Mutating an antibody Fv against a DUF4864 domain-containing protein

The target is a DUF4864 domain-containing protein from Alphaproteobacteria: MRYVIALLLAISLAPAGLRAQGSEIPDVIRDQISAFQADDFTAAFDHASPTIKRLFGTPERFGQMVQSGYPMVYRPADVQMLDLREMGAARIQRVMIRDAEGRLHFLDYQMIPSDAGWQIDGVQIVRDGQVGA

The starting heavy and light chains, each numbered sequentially, are: VH: QVKLQQSGAEFVKAGASVKLSCKTSGYTLPSNLMHWVKQSPGQGLEWIGEIDIENDETNYNQKFKGKATLTVDKSSSTAYMHLNSLTSEDSAVYYCTSVTLFGDSWGQGTTVTVSS VL: DIELTQSPLSLPVSLGDQASISCTSSQSLLVFEGIQALHWYLQKPGQSPKLLIYTASKRASGVPDRFSGSGSGTDFTLKISRVEAADLGIYFCSQLLRDPVTFGGGTKLEIK

Co-folded model of the target and the binder:
Amino acid sequence: MRYVIALLLAISLAPAGLRAQGSEIPDVIRDQISAFQADDFTAAFDHASPTIKRLFGTPERFGQMVQSGYPMVYRPADVQMLDLREMGAARIQRVMIRDAEGRLHFLDYQMIPSDAGWQIDGVQIVRDGQVGA
Amino acid sequence: QVKLQQSGAEFVKAGASVKLSCKTSGYTLPSNLMHWVKQSPGQGLEWIGEIDIENDETNYNQKFKGKATLTVDKSSSTAYMHLNSLTSEDSAVYYCTSVTLFGDSWGQGTTVTVSS
Amino acid sequence: DIELTQSPLSLPVSLGDQASISCTSSQSLLVFEGIQALHWYLQKPGQSPKLLIYTASKRASGVPDRFSGSGSGTDFTLKISRVEAADLGIYFCSQLLRDPVTFGGGTKLEIK
């Protein structure tokens, strides 16, 4: 008696959208924030540029930095995409985040292009005296 | 600890090419970026570029495009840098550095000496 | 390219002295809130550079607490509270904010 032959799984287990298709800048930022909400620091770090990867080295160090320095990004209540402006090959996406206490935060996400799509290269918190046009 | 072992010194004539190697050993951390840095006498340190050792994606300093080509052989955990059309300005010590945090680990350096 | 200017170029000291090395960037190195894309390295004669400080202020593994980094934006400082013989060599700053990655010209810490 032979064992029942297990069905070979030829079904594509790899996601059809390998580059996180829908790679528009807002989608990349929302995907990273969703990864933080799931405590999936590996997925969140995958959206980071080579610059960020050089600076922090591991998803765990990156995650610790975001939890302590960007609690509104780690656990937002609401996220709205505002103006997108060009800076050479880079783009600056302004994002408004409401935190769990209802406070509003404005952040400028610097985005760079890559073969795998847009990557997050830096995030600046916009202060009251620095809210520009 | 990731350890980076580089190939030995190279003595080559102007116009030739050379291929330098950097082998990783020990525990491999989650970041996949290998960097290459040139140190010339009197010019200090210059970043050549980086390669993602898992997907082969490269990023070069524009100054070194056409001069340097970065590759990796995953099966041997070895990164390579090919330098073409060598001149005396290419005489330097070449380092590979860190798969993880930039500059956290450095190879011992490979000296390239180009004769006219 | 972002230029880094180090000062002084040579810093003669006696063992046990405090040393202070400056690095000035042509552009702000701010990445995230409070995170600066600047690293410090020490290169002893005949050796590879060694990472001392990452992100302007965090000590790398195994670096003694007599080394401290500070600064933000364009102006950065490395301090050594009590210089030891093992600290002698050339110190480099490096910015990692924009490609190409660039380095300061170096500061030689040497015995008077």
């Amino acid at each position: 008696m032979r064992y029942v032959i297990a069905l070979l799984l030829a079904i594509s287990l790899a996601p059809a959208g390998l580059r996180a298709q829908g790679s528009e800048i807002p989608d990349v930022i929302r995907d990273q924030i969703s990864a933080f909400q799931a405590d999936d620091f590996t997925a969140a770090f995958d959206h980071a540029s080579p610059t960020i990867k050089r600076l922090f080295g591991t998803p765990e160090r990156f995650g610790q930095m975001v939890q302590s320095g960007y609690p509104m990004v780690y656990r937002p209540a609401d996220v709205q995409m505002l103006d997108l402006r060009e800076m050479g090959a880079a783009r600056i996406q302004r994002v408004m985040i409401r935190d769990a206490e209802g406070r509003l935060h404005f952040l400028d996400y610097q985005m760079i292009p890559s073969d795998a799509g847009w990557q997050i290269d830096g995030v600046q918190i916009v202060r009251d005296g620095q809210v520009g046009a | 600890q990731v350890k980076l072992q580089q190939s030995g010194a190279e003595f080559v004539k102007a116009g030739a090419s050379v291929k330098l190697s950097c082998k990783t050993s020990g525990y491999t951390l989650p970041s996949n970026l290998m960097h290459w840095v040139k140190q010339s006498p009197g010019q200090g340190l210059e970043w050549i570029g980086e390669i993602d050792i898992e997907n082969d994606e490269t990023n070069y300093n524009q100054k070194f495009k056409g001069k340097a080509t970065l590759t990796v052989d995953k099966s041997s955990s070895t990164a390579y840098m090919h330098l073409n059309s060598l001149t005396s300005e290419d005489s330097a010590v070449y380092y590979c550095t860190s798969v993880t945090l930039f500059g956290d680990s450095w190879g011992q350096g490979t000296t390239v000496t180009v004769s006219s | 390219d972002i230029e880094l200017t180090q000062s002084p170029l040579s810093l003669p000291v006696s063992l046990g002295d405090q040393a202070s090395i400056s690095c000035t960037s042509s552009q702000s190195l701010l990445v995230f809130e409070g995170i600066q894309a600047l690293h410090w390295y020490l290169q002893k004669p005949g050796q590879s550079p060694k990472l001392l400080i990452y992100t302007a202020s965090k000590r790398a593994s195994g670096v003694p607490d007599r080394f401290s980094g500070s600064g933000s934006g364009t102006d950065f400082t490395l301090k050594i509270s009590r210089v030891e013989a093992a600290d002698l060599g050339i110190y480099f700053c490096s910015q990692l904010l924009r490609d190409p990655v660039t380095f300061g010209g170096g500061t030689k810490l040497e015995i008077k």

All structures and effects on binding are computed, not measured by experiment.

1. Is predicted binding preserved, improved or reduced following light I35L and L96K? Greatly reduced, and both are dropped. Light I35 lies against target F56 and M65, and light L96 against target R54, but the variant cannot be placed reliably. Lysine might repel that arginine, though either mutation could be responsible.

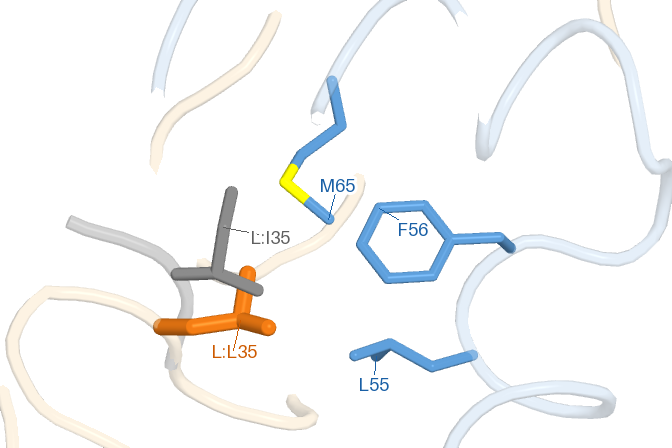
Light I35L near target L55, F56 and M65, with the old side chain gray, the new one orange and target residues blue. Only one of the repeated predictions is pictured each time, with dashes for its possible hydrogen bonds; some don't hold up in repeat predictions, and the text doesn't count them.

2. What's the verdict on light F32N with L97D? Unfavourable, with far weaker predicted binding, so neither stays. Light F32 rests among target I52, M65, Y70 and G122, while light L97 has no lasting contact. The variant finds no dependable pose, leaving the cause unclear.

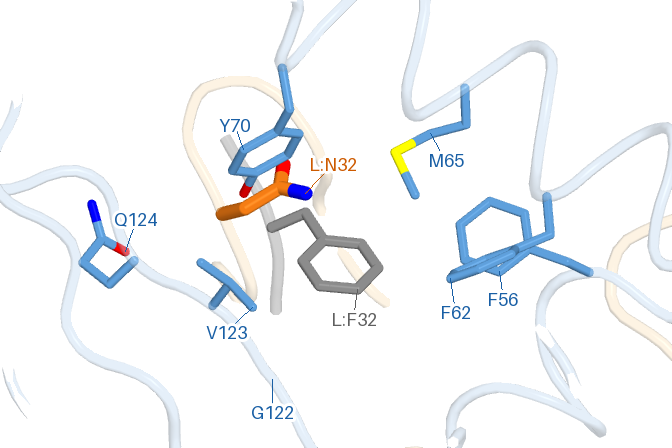
Light F32N laid onto the earlier pose, near target F56, M65, Y70 and G122.

3. Is the light R98A variant predicted to bind better, worse or the same as the working design? About the same, and arginine stays. Neither side chain touches the target consistently, so in this pose there seems little to lose.

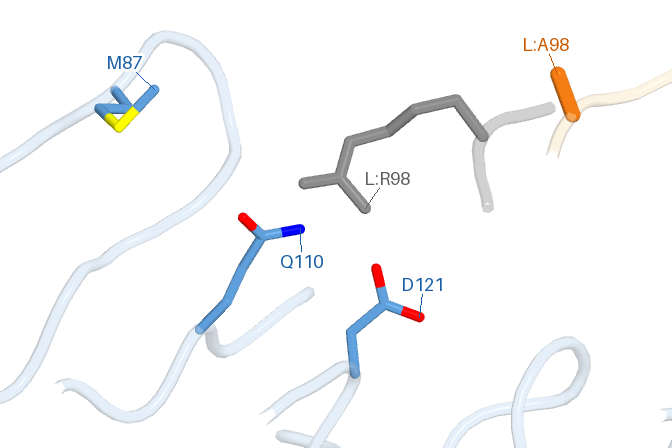
Light R98A with target M87, Q110 and D121.

4. Assume heavy F102Y and light F32Q are introduced. Is binding predicted to drop? No, it is predicted to rise, and both enter the working design. Light Q32 gives up much of the ring's hydrophobic packing, but its amide hydrogen-bonds to target Y70 and the backbone of V123, and it lies against G122 and V123. Light E33 stops packing against target Y70 and I125. Heavy 102 has no steady contact before or after. The new polar bonds may help, but neither mutation is isolated.

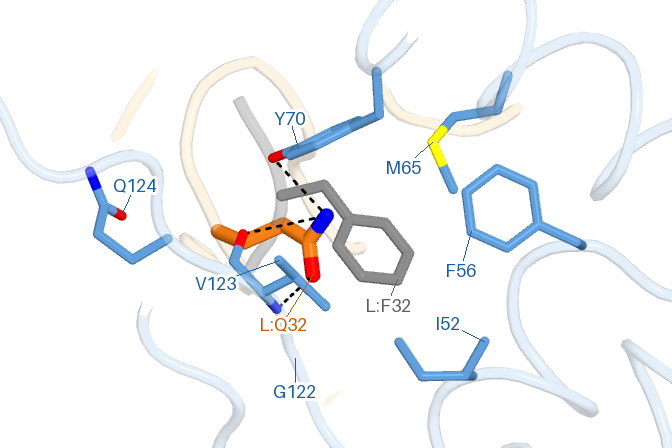
Light F32Q with target I52, M65, Y70, G122 and V123.

5. Would light Y54L likely compromise the hold on the target? Unlikely; the predicted hold tightens, and the mutation is kept. This framework tyrosine leans on target R61, whereas leucine makes no lasting contact. The pose shifts: heavy S31 meets target G57, heavy N32 forms a backbone hydrogen bond with it, and heavy L33 reaches target K53. Lost are heavy V99 against target G57, light I35 against target F56 and the salt bridge from heavy D104 to target R61. Removing the ring apparently allows a better seating.

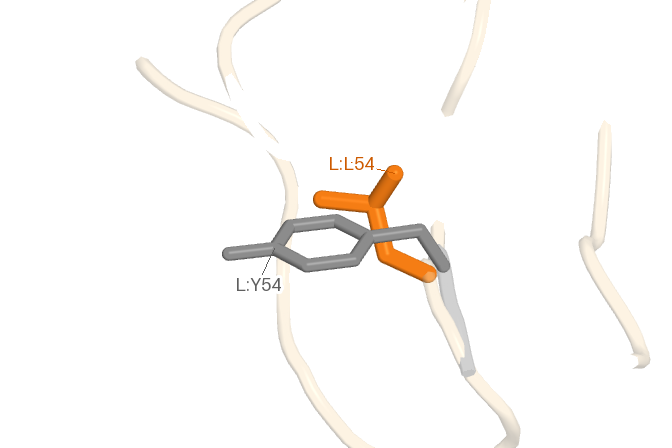
Light Y54L, with the old binder laid onto the new pose and no target residue close enough to draw.

6. Does heavy Y102F preserve, improve or reduce predicted binding? It reduces it sharply, so tyrosine stays. In the working design, heavy Y102 now packs against target F56 and R61; phenylalanine does not. The binder moves, regaining light I35's contact with target F56 but losing the heavy CDR-H1 contacts with target G57 and K53. Only a hydroxyl is removed, which suggests it helps stabilise the seating.

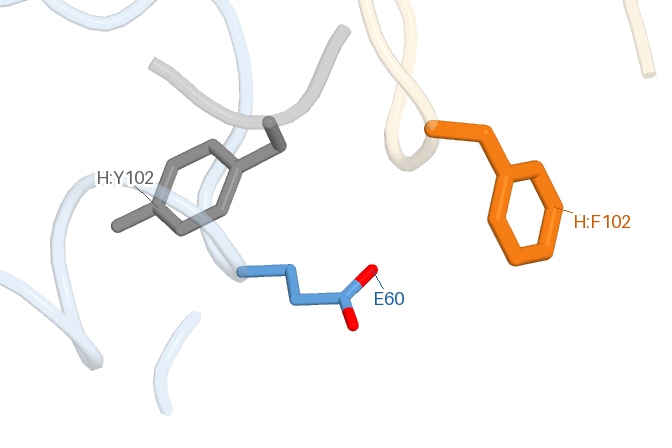
Heavy Y102F near target E60, with the old binder laid onto the new pose.

7. What's the verdict on light R98Y plus D99H? Unfavourable: predicted binding weakens, and both are discarded. In the current pose, light R98 forms a salt bridge with target D121, and light D99 with target R54. Their replacements only graze target R54, and the pose shifts. Losing complementary charges probably costs binding, though the share of each is unknown.

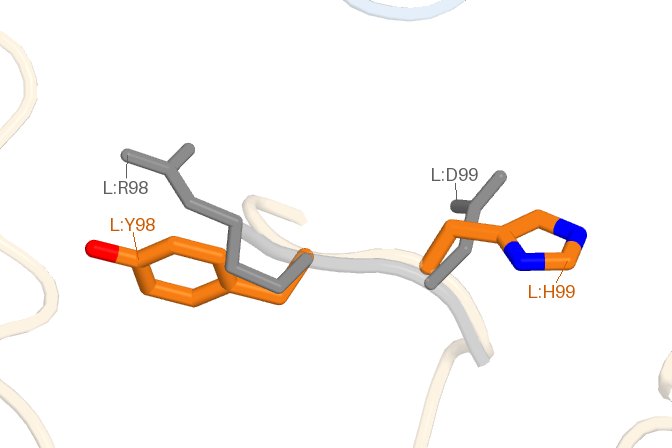
Light R98Y and D99H, with the old binder laid onto the new pose and no target residue near enough to show.

8. Does heavy L33P come out better, worse or the same in predicted binding? Much worse, and it is dropped. Leucine lies along target K53 and R54, whose long aliphatic stems suit a hydrophobic neighbour. Proline loses that packing, while heavy S31 leaves target G57 and light L96 loses its backbone bond to target T51. Proline probably lacks the reach and may distort CDR-H1.

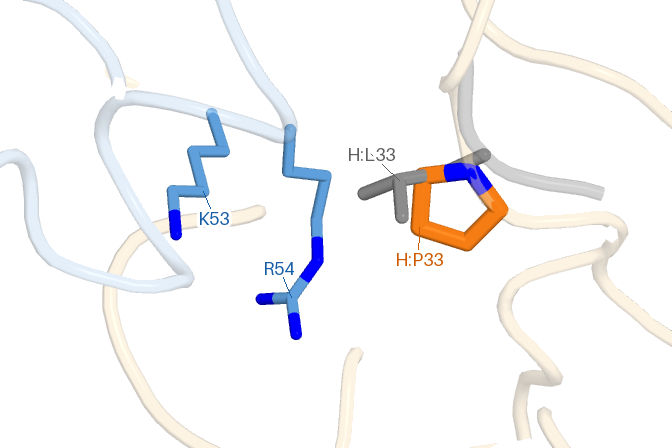
Heavy L33P with target K53 and R54.

9. Suppose heavy L33F, light V31I and light E33K are introduced. Is binding predicted to drop? Yes, and the working design is unchanged. Heavy F33 still covers target K53 and R54, and light I31 gains packing on target L55. However, light K33 trades glutamate's hydrogen bonds to target Y70 and the I125 backbone for contact with G69. Light L96 and L97 also lose their backbone bonds to target T51. These polar losses may outweigh the packing, but no single mutation can be blamed.

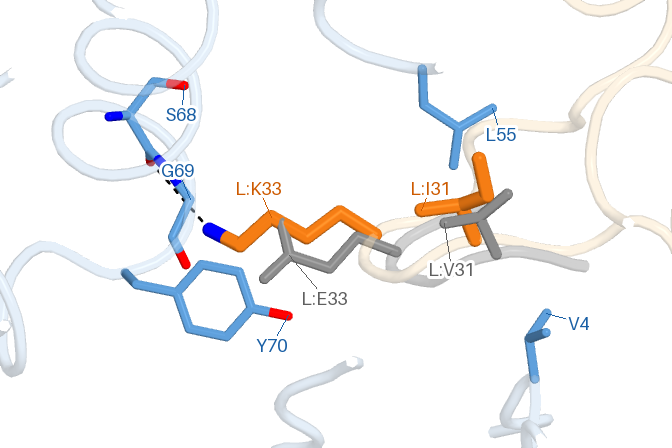
Light E33K and V31I near target L55, G69 and Y70, with the old binder laid onto the new pose.

10. Would heavy P30N, heavy L33F and light L96I likely loosen the hold? Unlikely; it is predicted to tighten, and all three are carried forward. Heavy F33 packs against target F45 and K53, where leucine met K53 and R54. Light I96 keeps its backbone bond to target T51 and its packing on R54 and L55, and adds packing on T51. Heavy 30 only brushes the target either way, and light V101 leaves target R54. Better hydrophobic fit is plausible, though the credit cannot be divided.

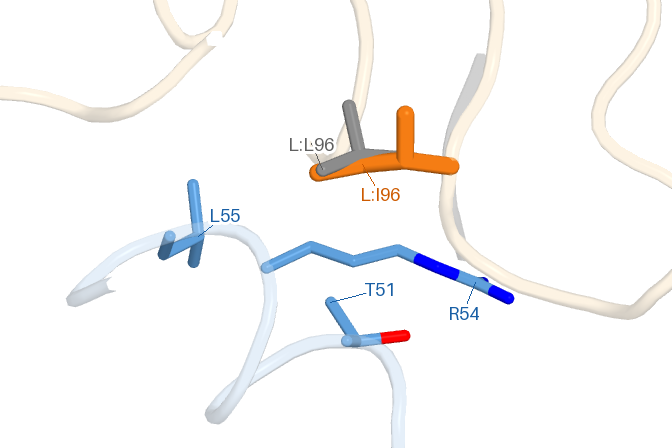
Light L96I with target T51, R54 and L55.

11. Is predicted binding preserved, improved or reduced by light Q32F? Greatly reduced, so glutamine stays. The ring packs against target F56 and M65 but gives up the hydrogen bond to the target V123 backbone. The pose shifts, separating heavy S31 from target G57, heavy F33 from target F45 and light I96's backbone from target T51. Local packing seems to come at the expense of the wider interface.

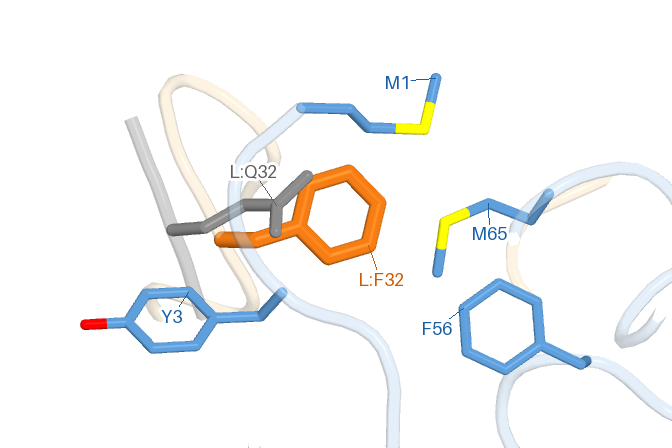
Light Q32F near target F56 and M65, with the old binder laid onto the new pose.

12. What's the verdict on heavy Y102S? Unfavourable, with weaker predicted binding; it is not kept. Serine hydrogen-bonds to target R61, and light E33 gains a salt bridge with target R127, but tyrosine's packing on target F56 and R61 disappears. Together with heavy Y102F, this suggests that ring and hydroxyl both matter.

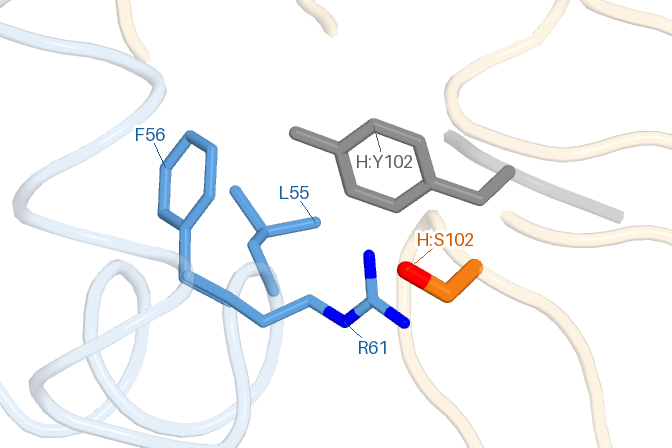
Heavy Y102S with target L55, F56 and R61.

13. Is the light Q32F, G34I and L54Y variant predicted to be better, worse or the same? Far worse, and none is retained. Light F32 settles among target I52, F56, M65, Y70, G122 and V123, without glutamine's backbone bond. Light I34 only skims target M65 and G69, and light Y54 finds no steady partner. The pose shifts and sheds the same contacts with target G57, F45 and T51 as light Q32F alone, suggesting a shared cause.

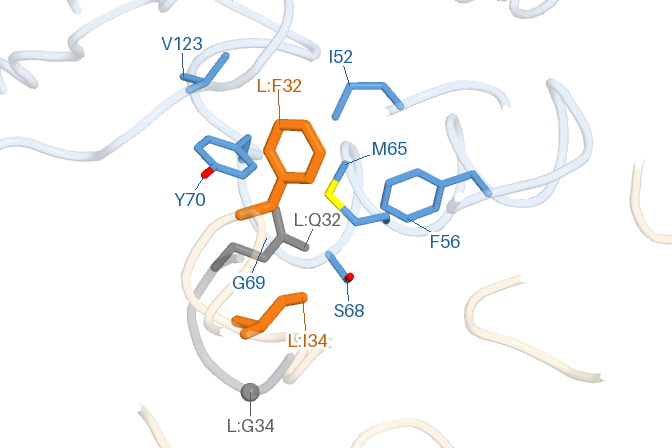
Light Q32F and G34I near target I52, F56, M65 and Y70, with the old binder laid onto the new pose.

14. Assume heavy L101F, light L97K and light D99N are introduced. Is binding predicted to fall? Yes, so all three are left out. Heavy F101 preserves leucine's backbone bond to target L55 and its packing on L55 and F56. Light K97 preserves the backbone bond to target T51. The clearest loss is at light 99, where the salt bridge with target R54 becomes a hydrogen bond from a neutral amide. That may explain the decline, although it is not isolated.

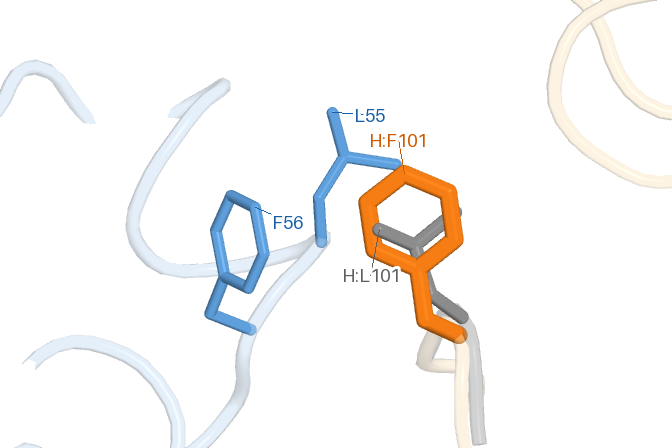
Heavy L101F with target L55 and F56.

15. Would light Q32F with G34I likely compromise the hold? Yes, severely in the prediction, and both are rejected. Light F32 again swaps the bond to target V123 for broad hydrophobic contact, while light I34 just grazes target S68 and G69. The binder shifts, and heavy CDR-H1 loses target G57 and F45. With light L54 still present, the returning tyrosine is evidently not needed for such a drop.

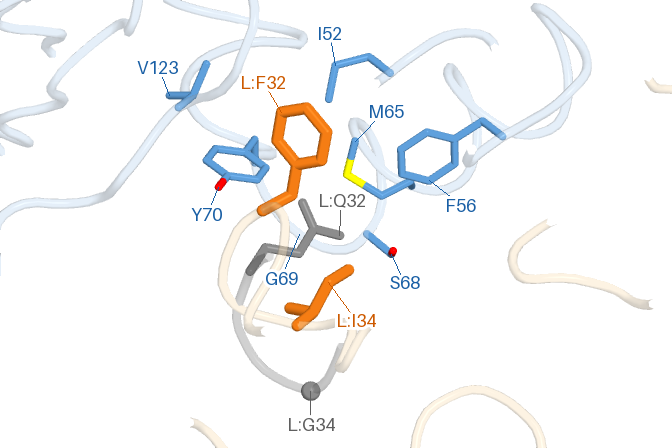
Light Q32F and G34I near target F56, M65, S68 and G69, with the old binder laid onto the new pose.

The best design is variant 10, predicted to bind far better than the start. It carries heavy P30N, L33F and F102Y with light F32Q, Y54L and L96I: VH: QVKLQQSGAEFVKAGASVKLSCKTSGYTLNSNFMHWVKQSPGQGLEWIGEIDIENDETNYNQKFKGKATLTVDKSSSTAYMHLNSLTSEDSAVYYCTSVTLYGDSWGQGTTVTVSS VL: DIELTQSPLSLPVSLGDQASISCTSSQSLLVQEGIQALHWYLQKPGQSPKLLILTASKRASGVPDRFSGSGSGTDFTLKISRVEAADLGIYFCSQILRDPVTFGGGTKLEIK

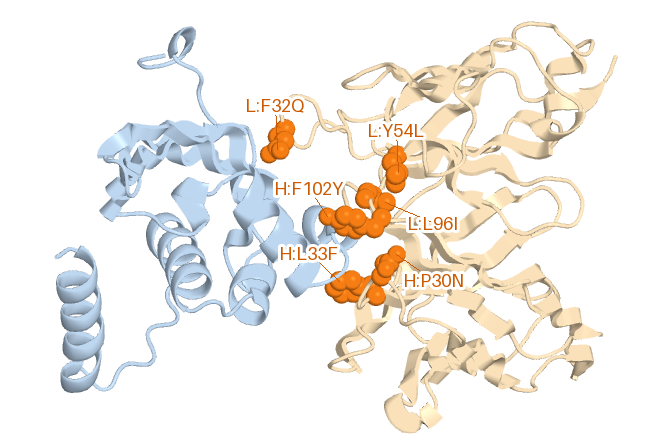
The final complex, with the target pale blue, the binder pale orange and side chains that differ from the start as orange spheres.

The predictions favor hydrophobic cover along the target's T51 to F56 stretch: light I96 on T51, R54 and L55, heavy L101 on L55 and F56, and heavy F33 on K53 and nearby F45. Tyrosine suits heavy 102, against target F56 and R61. Opposite charges complete the fit, with heavy E50 and light D99 facing target R54, and light R98 facing target D121. Light Q32 supplies an amide for the target V123 backbone, while heavy N32 and light E33 bond with target G57 and Q124 through their own backbones.

The predictions also favor leucine over tyrosine at light 54. They disfavor proline at heavy 33, phenylalanine or serine at heavy 102, phenylalanine at light 32 in this pose and, less certainly, removing the charges at light 33, 98 and 99.